Designing an antibody against a DUF4177 domain

The target is a DUF4177 domain-containing protein from Desulfobulbales, possibly a single domain of a longer chain. Its site consists of a largely polar helix and the loop and short strand that follow, where charged side chains lie beside exposed hydrophobic ones. The binder is an antibody Fv, numbered sequentially along each chain. All structures and outcomes here are computed, and none has been tested by experiment.

Target sequence: MKIIIGIFQNKEEVTKFHKYRMLDISSLTEVGPFFSKNQALSWMKELHSQIDNSEVAYIPENGDSKLKWYGFTFEE

Starting Fv: VH: EVQLQQSGAELVRPGASVKLSCTASGFTDTSHSMHWVKQRPEQGLEWIGRISTRTGFTRYAPKFQDKATITADTSSNTAYLQLSSLTSEDTAVYYCTRDDYDDDKLKIYWGQGTTLTVSS VL: DIQMTQTTSSLSASLGDRVTISCRASQDVLILLNWYQQKPDGTVKLLIYYADNLQSGVPSRFSGSGSGTDYSLTISNLEQEDIATYFCQQELSNTETFGGGTKVEIK

Predicted starting complex, target first:
Amino acid sequence: MKIIIGIFQNKEEVTKFHKYRMLDISSLTEVGPFFSKNQALSWMKELHSQIDNSEVAYIPENGDSKLKWYGFTFEE
Amino acid sequence: EVQLQQSGAELVRPGASVKLSCTASGFTDTSHSMHWVKQRPEQGLEWIGRISTRTGFTRYAPKFQDKATITADTSSNTAYLQLSSLTSEDTAVYYCTRDDYDDDKLKIYWGQGTTLTVSS
Amino acid sequence: DIQMTQTTSSLSASLGDRVTISCRASQDVLILLNWYQQKPDGTVKLLIYYADNLQSGVPSRFSGSGSGTDYSLTISNLEQEDIATYFCQQELSNTETFGGGTKVEIK
Repeated sequence: MKIIIGIFQNKEEVTKFHKYRMLDISSLTEVGPFFSKNQALSWMKELHSQIDNSEVAYIPENGDSKLKWYGFTFEE
Repeated sequence: EVQLQQSGAELVRPGASVKLSCTASGFTDTSHSMHWVKQRPEQGLEWIGRISTRTGFTRYAPKFQDKATITADTSSNTAYLQLSSLTSEDTAVYYCTRDDYDDDKLKIYWGQGTTLTVSS
Repeated sequence: DIQMTQTTSSLSASLGDRVTISCRASQDVLILLNWYQQKPDGTVKLLIYYADNLQSGVPSRFSGSGSGTDYSLTISNLEQEDIATYFCQQELSNTETFGGGTKVEIK
């Protein structure tokens, strides 16, 4: 079982991503809020480091400073 | 004022082991990642691995899994790189690095390097 | 295993030139790409993190750009102190990797 990891600000990002990767929405776990992109990235890198069979697969290229950050995982 | 101080140059014989050190000073927080990087002139920079000083969890590049052991002593703010079964291919400069995360920025610090020479 | 390629190993430019250094990843690194400067004395410092974020204290003549597999470091106005070797690095995977470096010299 492979763990797919990402960060996001808007739930629509996760919806598009899981369809693109053909992931099972029922395996979605959400974490947060984080108050900066760097806090979310720190969580993501720590988790990725701890799970051998995992992939960081989604990071937004841009961010909105007025919005909080979240993490997600899927099982693949 | 913030700095990573690496141990001095080493001259060792093939087949021996060596332990290099990297001491952090001027930091307000000990819960970070410390990394080791190897540099040979013709091989460029090679990432060896890292340790989380909070959890002790380590990761190594596959090339170094049987060569390197990374440890840390949080009481002295020191990370170590042990290299075993030394050969001439281990002759290099070794750097330690430290990743600090604050609210809005990433900071990565580098030590000044330790030269290791493996010679018969 | 993500390979980072800096095709240009060495370049010469005049003071005041705009210099662009390229870095290509073997797969998408999701903007988790850093740029480092190594001075001739061996001193290394971070210039740019996560593709385009300028580190505190780094002159504004340095900038980064790119996404996916293709990234660039630009020095808009080359100065004498910019003589150095520049390395890209990805940190997307748990095995971090560096480009081979691009040495910048004054013509």

Each mutant is built on the working design, the best so far, and compared with it. Residues labelled heavy-chain or light-chain belong to the antibody, and the residues they contact belong to the target.

1. The first mutant combines heavy-chain Y101F + light-chain L92F. Y101, in CDR-H3, rests on S42 of the helix, while L92, in CDR-L3, lies against V56 of the strand. The pair is predicted to bind worse and is dropped. The complex cannot be modelled reliably, and either edit could be responsible.

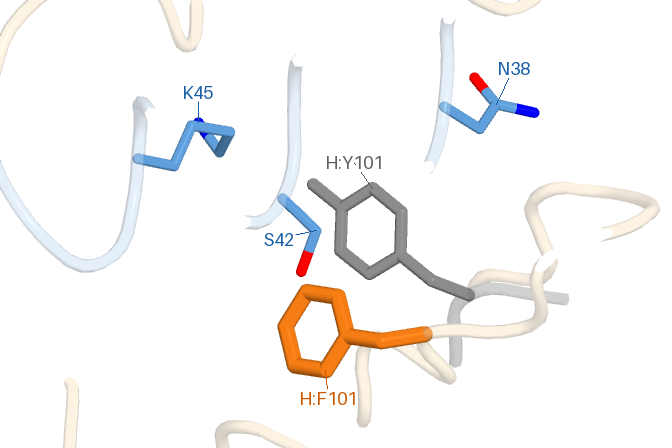
Heavy-chain Y101F, laid onto the earlier pose near target N38, S42 and K45, with the old side chain gray, the new one orange and the target blue. Dashes in these pictures mark polar contacts in a single prediction; the text follows the consensus of the predictions, so the two can differ.

2. Next comes heavy-chain R59M + light-chain L32M. R59, in CDR-H2, forms a salt bridge with D52 and a hydrogen bond to the S49 backbone, and L32, in CDR-L1, touches I59. This mutant is expected to be a weaker binder and is set aside. Its placement is uncertain, but methionine can make neither of arginine's polar interactions, which is one plausible cost.

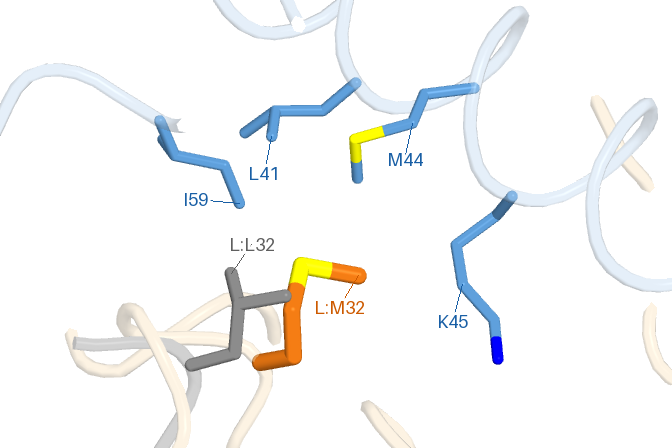
Light-chain L32M beside target L41, M44, K45 and I59.

3. Heavy-chain Y101F now appears alone, removing the hydroxyl from the ring that meets S42. It is predicted to be tolerated, with no real change, and the working design stays as it is. Phenylalanine still covers S42, so the hydroxyl seems dispensable. This points to light-chain L92F, alone or in combination, as the first mutant's problem.

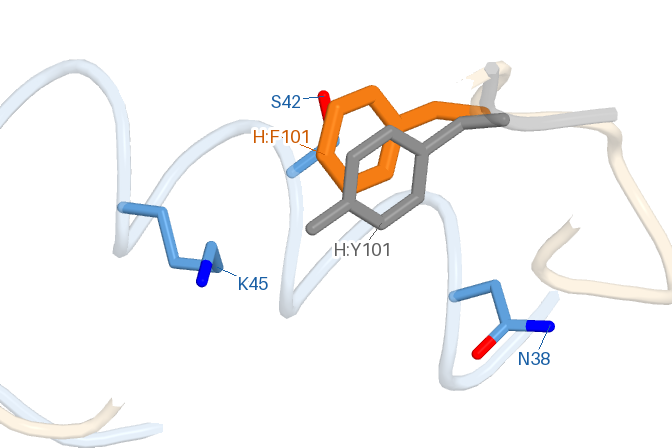
Heavy-chain Y101F with target N38, S42 and K45.

4. This mutant carries heavy-chain R54S + T55S + F57R + light-chain L92Y. In CDR-H2, R54 grazes E46 and Q50, T55 grazes E46, and F57 lies over S49 and Q50. L92 contacts V56. The set is predicted to be severely damaging and is discarded. No dependable structure emerges, though an aromatic ring at light-chain 92 again accompanies a loss.

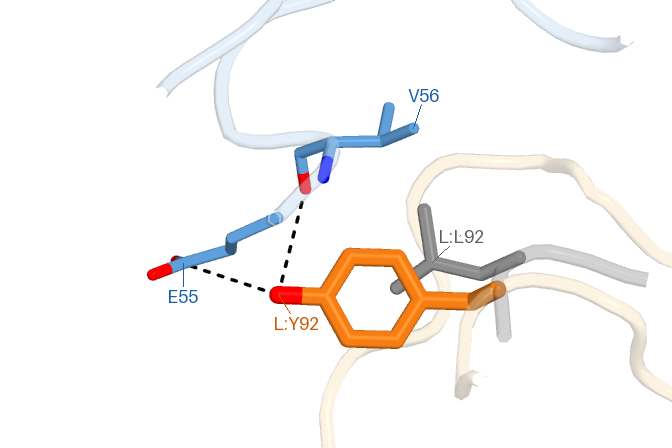
Light-chain L92Y near target E55 and V56.

5. Light-chain L30T + Y50D alters two hydrophobic contacts: L30, in CDR-L1, sits on V56, A57 and I59, and Y50, in CDR-L2, sits on L41. The mutant is predicted to bind worse and is not kept. Its pose is unresolved, but smaller, more polar side chains probably cover these nonpolar surfaces less well.

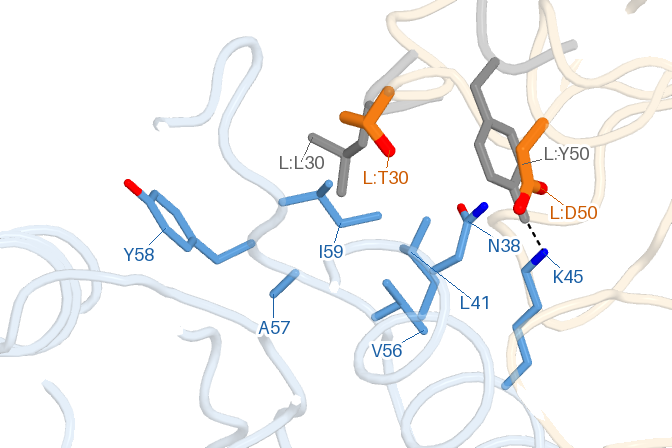
Light-chain L30T + Y50D with target N38, L41, K45 and V56 to I59.

6. Heavy-chain R59N + light-chain L32A + Y50D + L92V changes the residues that meet S49 and D52, I59, L41 and V56, respectively. A much weaker binder is expected, so the starting design remains. The model finds no convincing arrangement. Every replacement is shorter, and the loss of a salt bridge and of hydrophobic surface may add up.

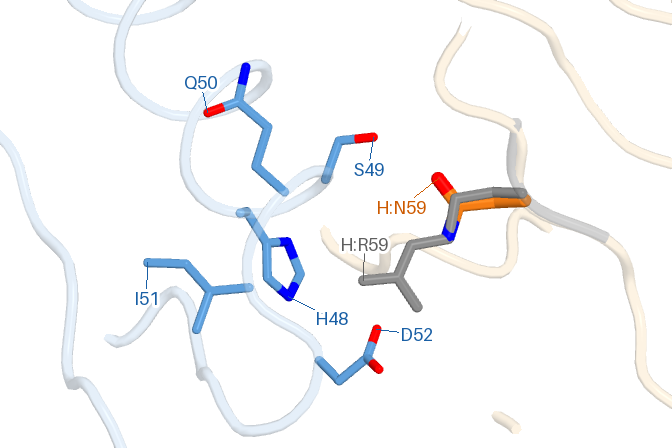
Heavy-chain R59N, laid onto the earlier pose beside target H48 to D52.

7. The edits here are heavy-chain S52N + R54S + light-chain E91I + N94K. S52 and R54, in CDR-H2, only brush E46, with R54 also near Q50. In CDR-L3, E91 holds K45 through a salt bridge and a backbone hydrogen bond, while N94 lies against H48 and bonds to its backbone. The mutant is predicted to bind far better and becomes the working design. Heavy-chain N52 now hydrogen-bonds to E46, and heavy-chain S54 makes no lasting contact. Light-chain I91 gives up the salt bridge but keeps the backbone bond. Light-chain K94 hydrogen-bonds to H48 and S54 and to the backbone of I51, D52 and S54. A long amine donor suits the carbonyls exposed where a helix ends, although no edit can be credited separately.

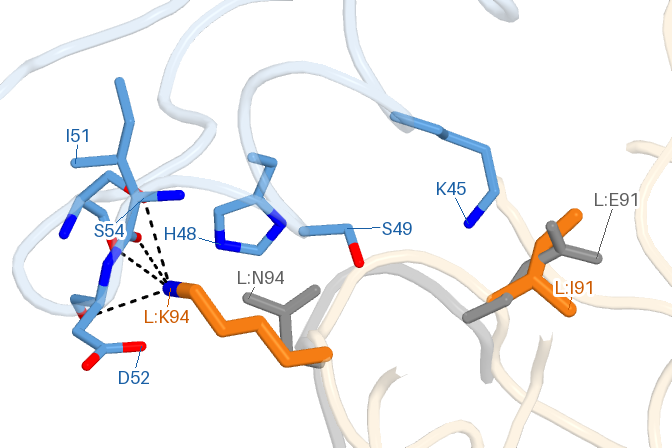
Light-chain N94K + E91I among target K45, H48, S49, I51, D52 and S54.

8. Light-chain L32W + K94Y places rings at the I59 contact and in the polar network from H48 to S54. The combination is predicted to be highly damaging and is rejected. With no trustworthy pose, the explanation is tentative: tyrosine cannot reproduce lysine's bonding, and tryptophan may crowd I59.

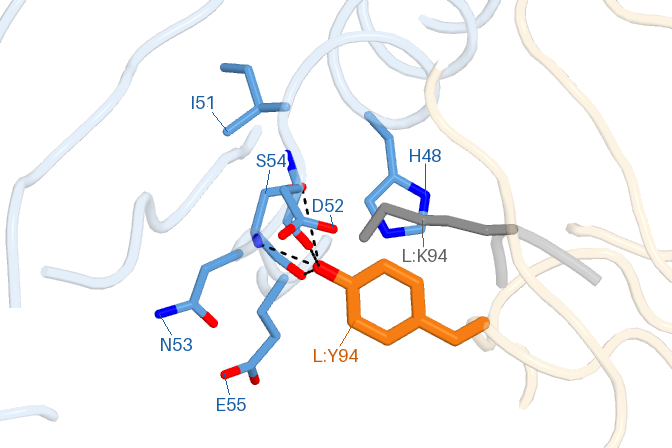
Light-chain K94Y near target H48 and I51 to E55.

9. Consider heavy-chain T55Y + F57I + Y101L + D103M. T55 skims E46 and F57 covers S49 and Q50. In CDR-H3, Y101 lies along N38, S42 and K45, and the D103 backbone bonds to N38. The mutant is predicted to bind worse and goes no further. Y55 still only skims E46, I57 keeps just Q50, L101 has no stable contact, and M103 scarcely reaches N38. Flat rings probably cover this helix better than branched side chains do.

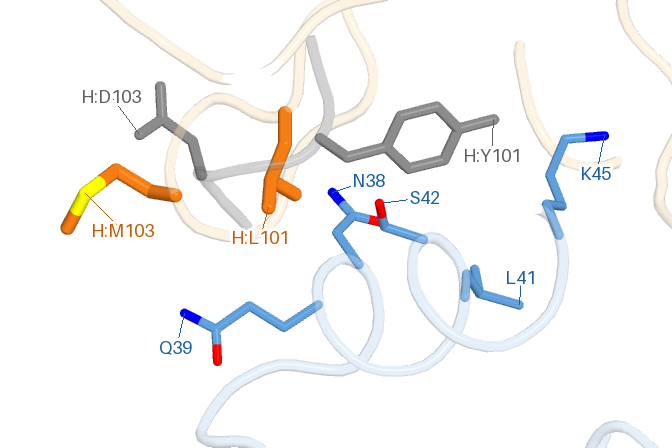
Heavy-chain Y101L + D103M facing target N38, Q39, L41, S42 and K45.

10. Light-chain L92R replaces a leucine that touches V56 and bonds through its backbone to H48. The edit is predicted to be advantageous and joins the working design. Arginine keeps the V56 contact, hydrogen-bonds to that residue's backbone and forms a salt bridge with E55. Its hydrocarbon stem and charged tip appear to suit these hydrophobic and acidic neighbours. The pose also shifts, moving heavy-chain N52 from E46 to the S49 backbone, so the benefit may not be entirely local.

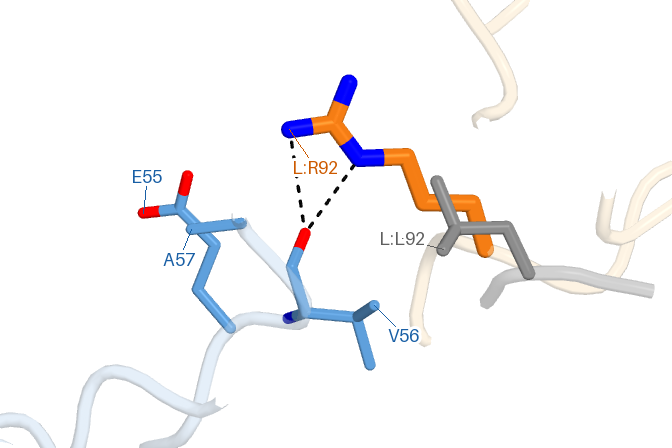
Light-chain L92R with target E55, V56 and A57.

11. In heavy-chain D102S + light-chain R92N, the CDR-H3 aspartate is only marginally in contact with S42, while the arginine engages E55 and V56. This mutant is expected to be a far weaker binder and is abandoned. S102 has no consistent partner, and N92 makes only a backbone bond to H48. Losing arginine's reach and charge is the likelier cause, though the edits are not separated.

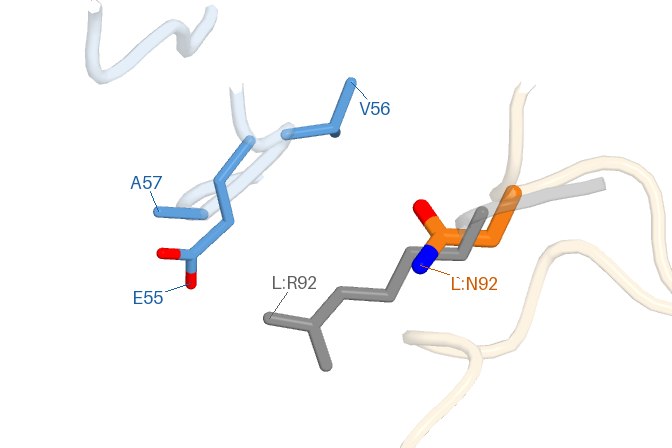
Light-chain R92N beside target E55, V56 and A57.

12. Heavy-chain Y101E + light-chain L30F changes a ring now lying on K45, E46 and S49 and the leucine on V56, A57 and I59. Binding is predicted to be much worse, and neither edit is retained. The pose is too uncertain to read, but glutamate could be repelled by E46, and phenylalanine may fit the leucine's patch poorly.

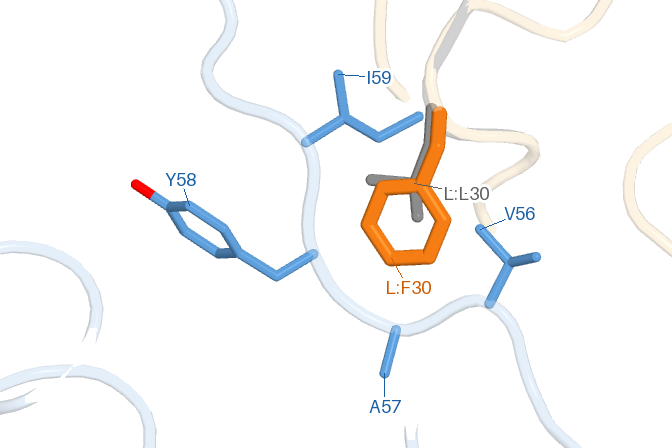
Light-chain L30F near target V56 to I59.

13. Light-chain L30V + I31F edits that same leucine and its CDR-L1 neighbour, which lightly touches K37, L41 and I59. The pair is predicted to be damaging, leaving the working design unchanged. V30 keeps I59 but loses V56 and A57, and F31 only grazes K37, P60 and E61. Valine is probably too short to span the patch.

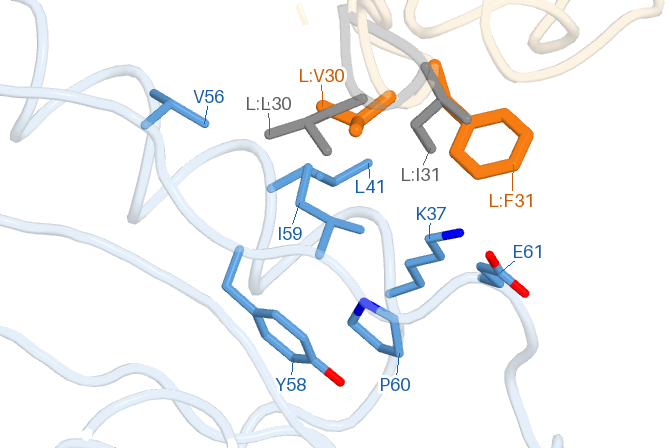
Light-chain L30V + I31F with target K37, L41, V56 and Y58 to E61.

14. Heavy-chain F57Y + light-chain Y50W exchanges aromatic residues, the first now against D52 and the second against L41 and K45. The mutant is expected to be a stronger binder and becomes the working design. Y57 stays on D52, W50 spreads across N38, L41 and S42, and heavy-chain D103 gains a backbone bond to S42. The broader indole may cover the helix better, but either edit could contribute.

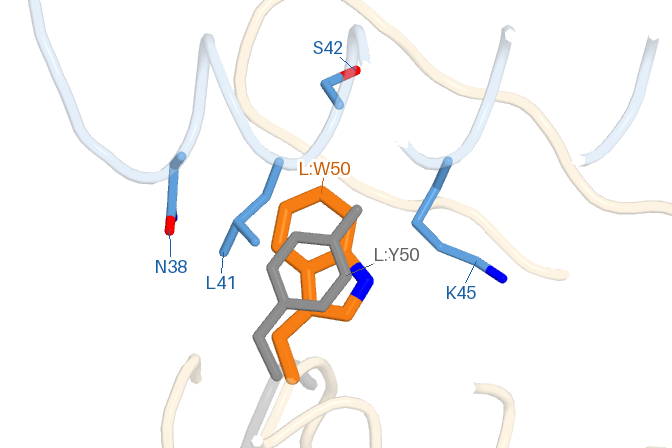
Light-chain Y50W against target N38, L41, S42 and K45.

15. Heavy-chain S31N + light-chain I91F changes a CDR-H1 serine at the edge of Q50 and the isoleucine that lies against K45 and bonds to it through the backbone. The mutant is predicted to bind far worse and is not adopted. N31 gains a hydrogen bond to S42, but F91 hardly meets K45. The pose shifts, and heavy-chain Y101 loses K45 and E46. The larger ring may disturb the fit around K45, outweighing the new bond.

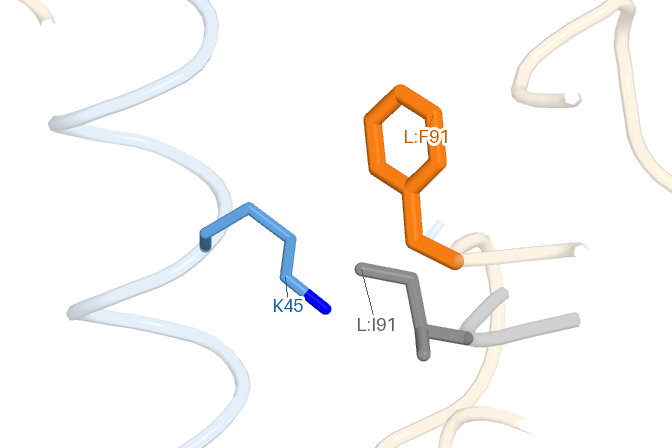
Light-chain I91F beside target K45.

The best design overall is mutant 14, carrying heavy-chain S52N + R54S + F57Y + light-chain Y50W + E91I + L92R + N94K. It is predicted to bind far better than the starting Fv, with a confidently modelled interface.

Final Fv: VH: EVQLQQSGAELVRPGASVKLSCTASGFTDTSHSMHWVKQRPEQGLEWIGRINTSTGYTRYAPKFQDKATITADTSSNTAYLQLSSLTSEDTAVYYCTRDDYDDDKLKIYWGQGTTLTVSS VL: DIQMTQTTSSLSASLGDRVTISCRASQDVLILLNWYQQKPDGTVKLLIYWADNLQSGVPSRFSGSGSGTDYSLTISNLEQEDIATYFCQQIRSKTETFGGGTKVEIK

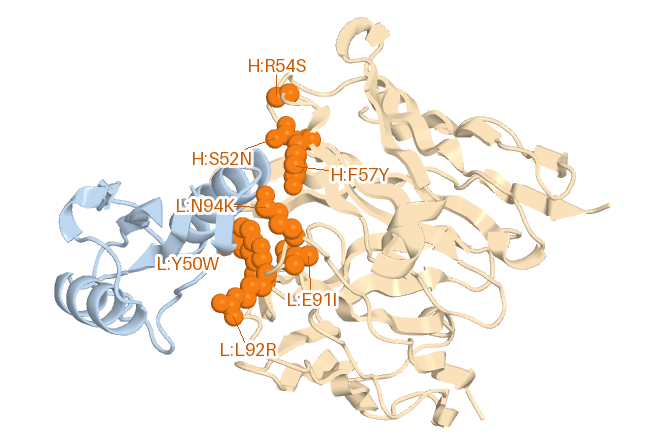
The final complex, with the target pale blue, the binder pale orange and side chains that differ from the start shown as orange spheres.

Along the target helix, the predictions favor aromatic cover: tryptophan at light-chain 50 over N38, L41 and S42, and a ring at heavy-chain 101 over K45 and E46. They favor aliphatic residues at light-chain 30 and 32, where leucines meet V56 and I59, and at light-chain 91, where isoleucine meets K45.

Beyond the helix, they favor long, positively charged donors. Light-chain K94 bonds to the backbone of H48 and I51, and light-chain R92 to that of V56, although its E55 salt bridge is not evident in the final model. Target D52 is met by hydrogen bonds from heavy-chain N52 and T55 and by the ring of heavy-chain Y57.

The predictions disfavor rings at light-chain 30, 32, 91, 92 and 94, shorter residues at light-chain 30 and 92, aspartate at light-chain 50, and removal of the ring at heavy-chain 101. Most of these preferences come from combined edits, so light-chain L92R remains the only predicted gain traced to a single change.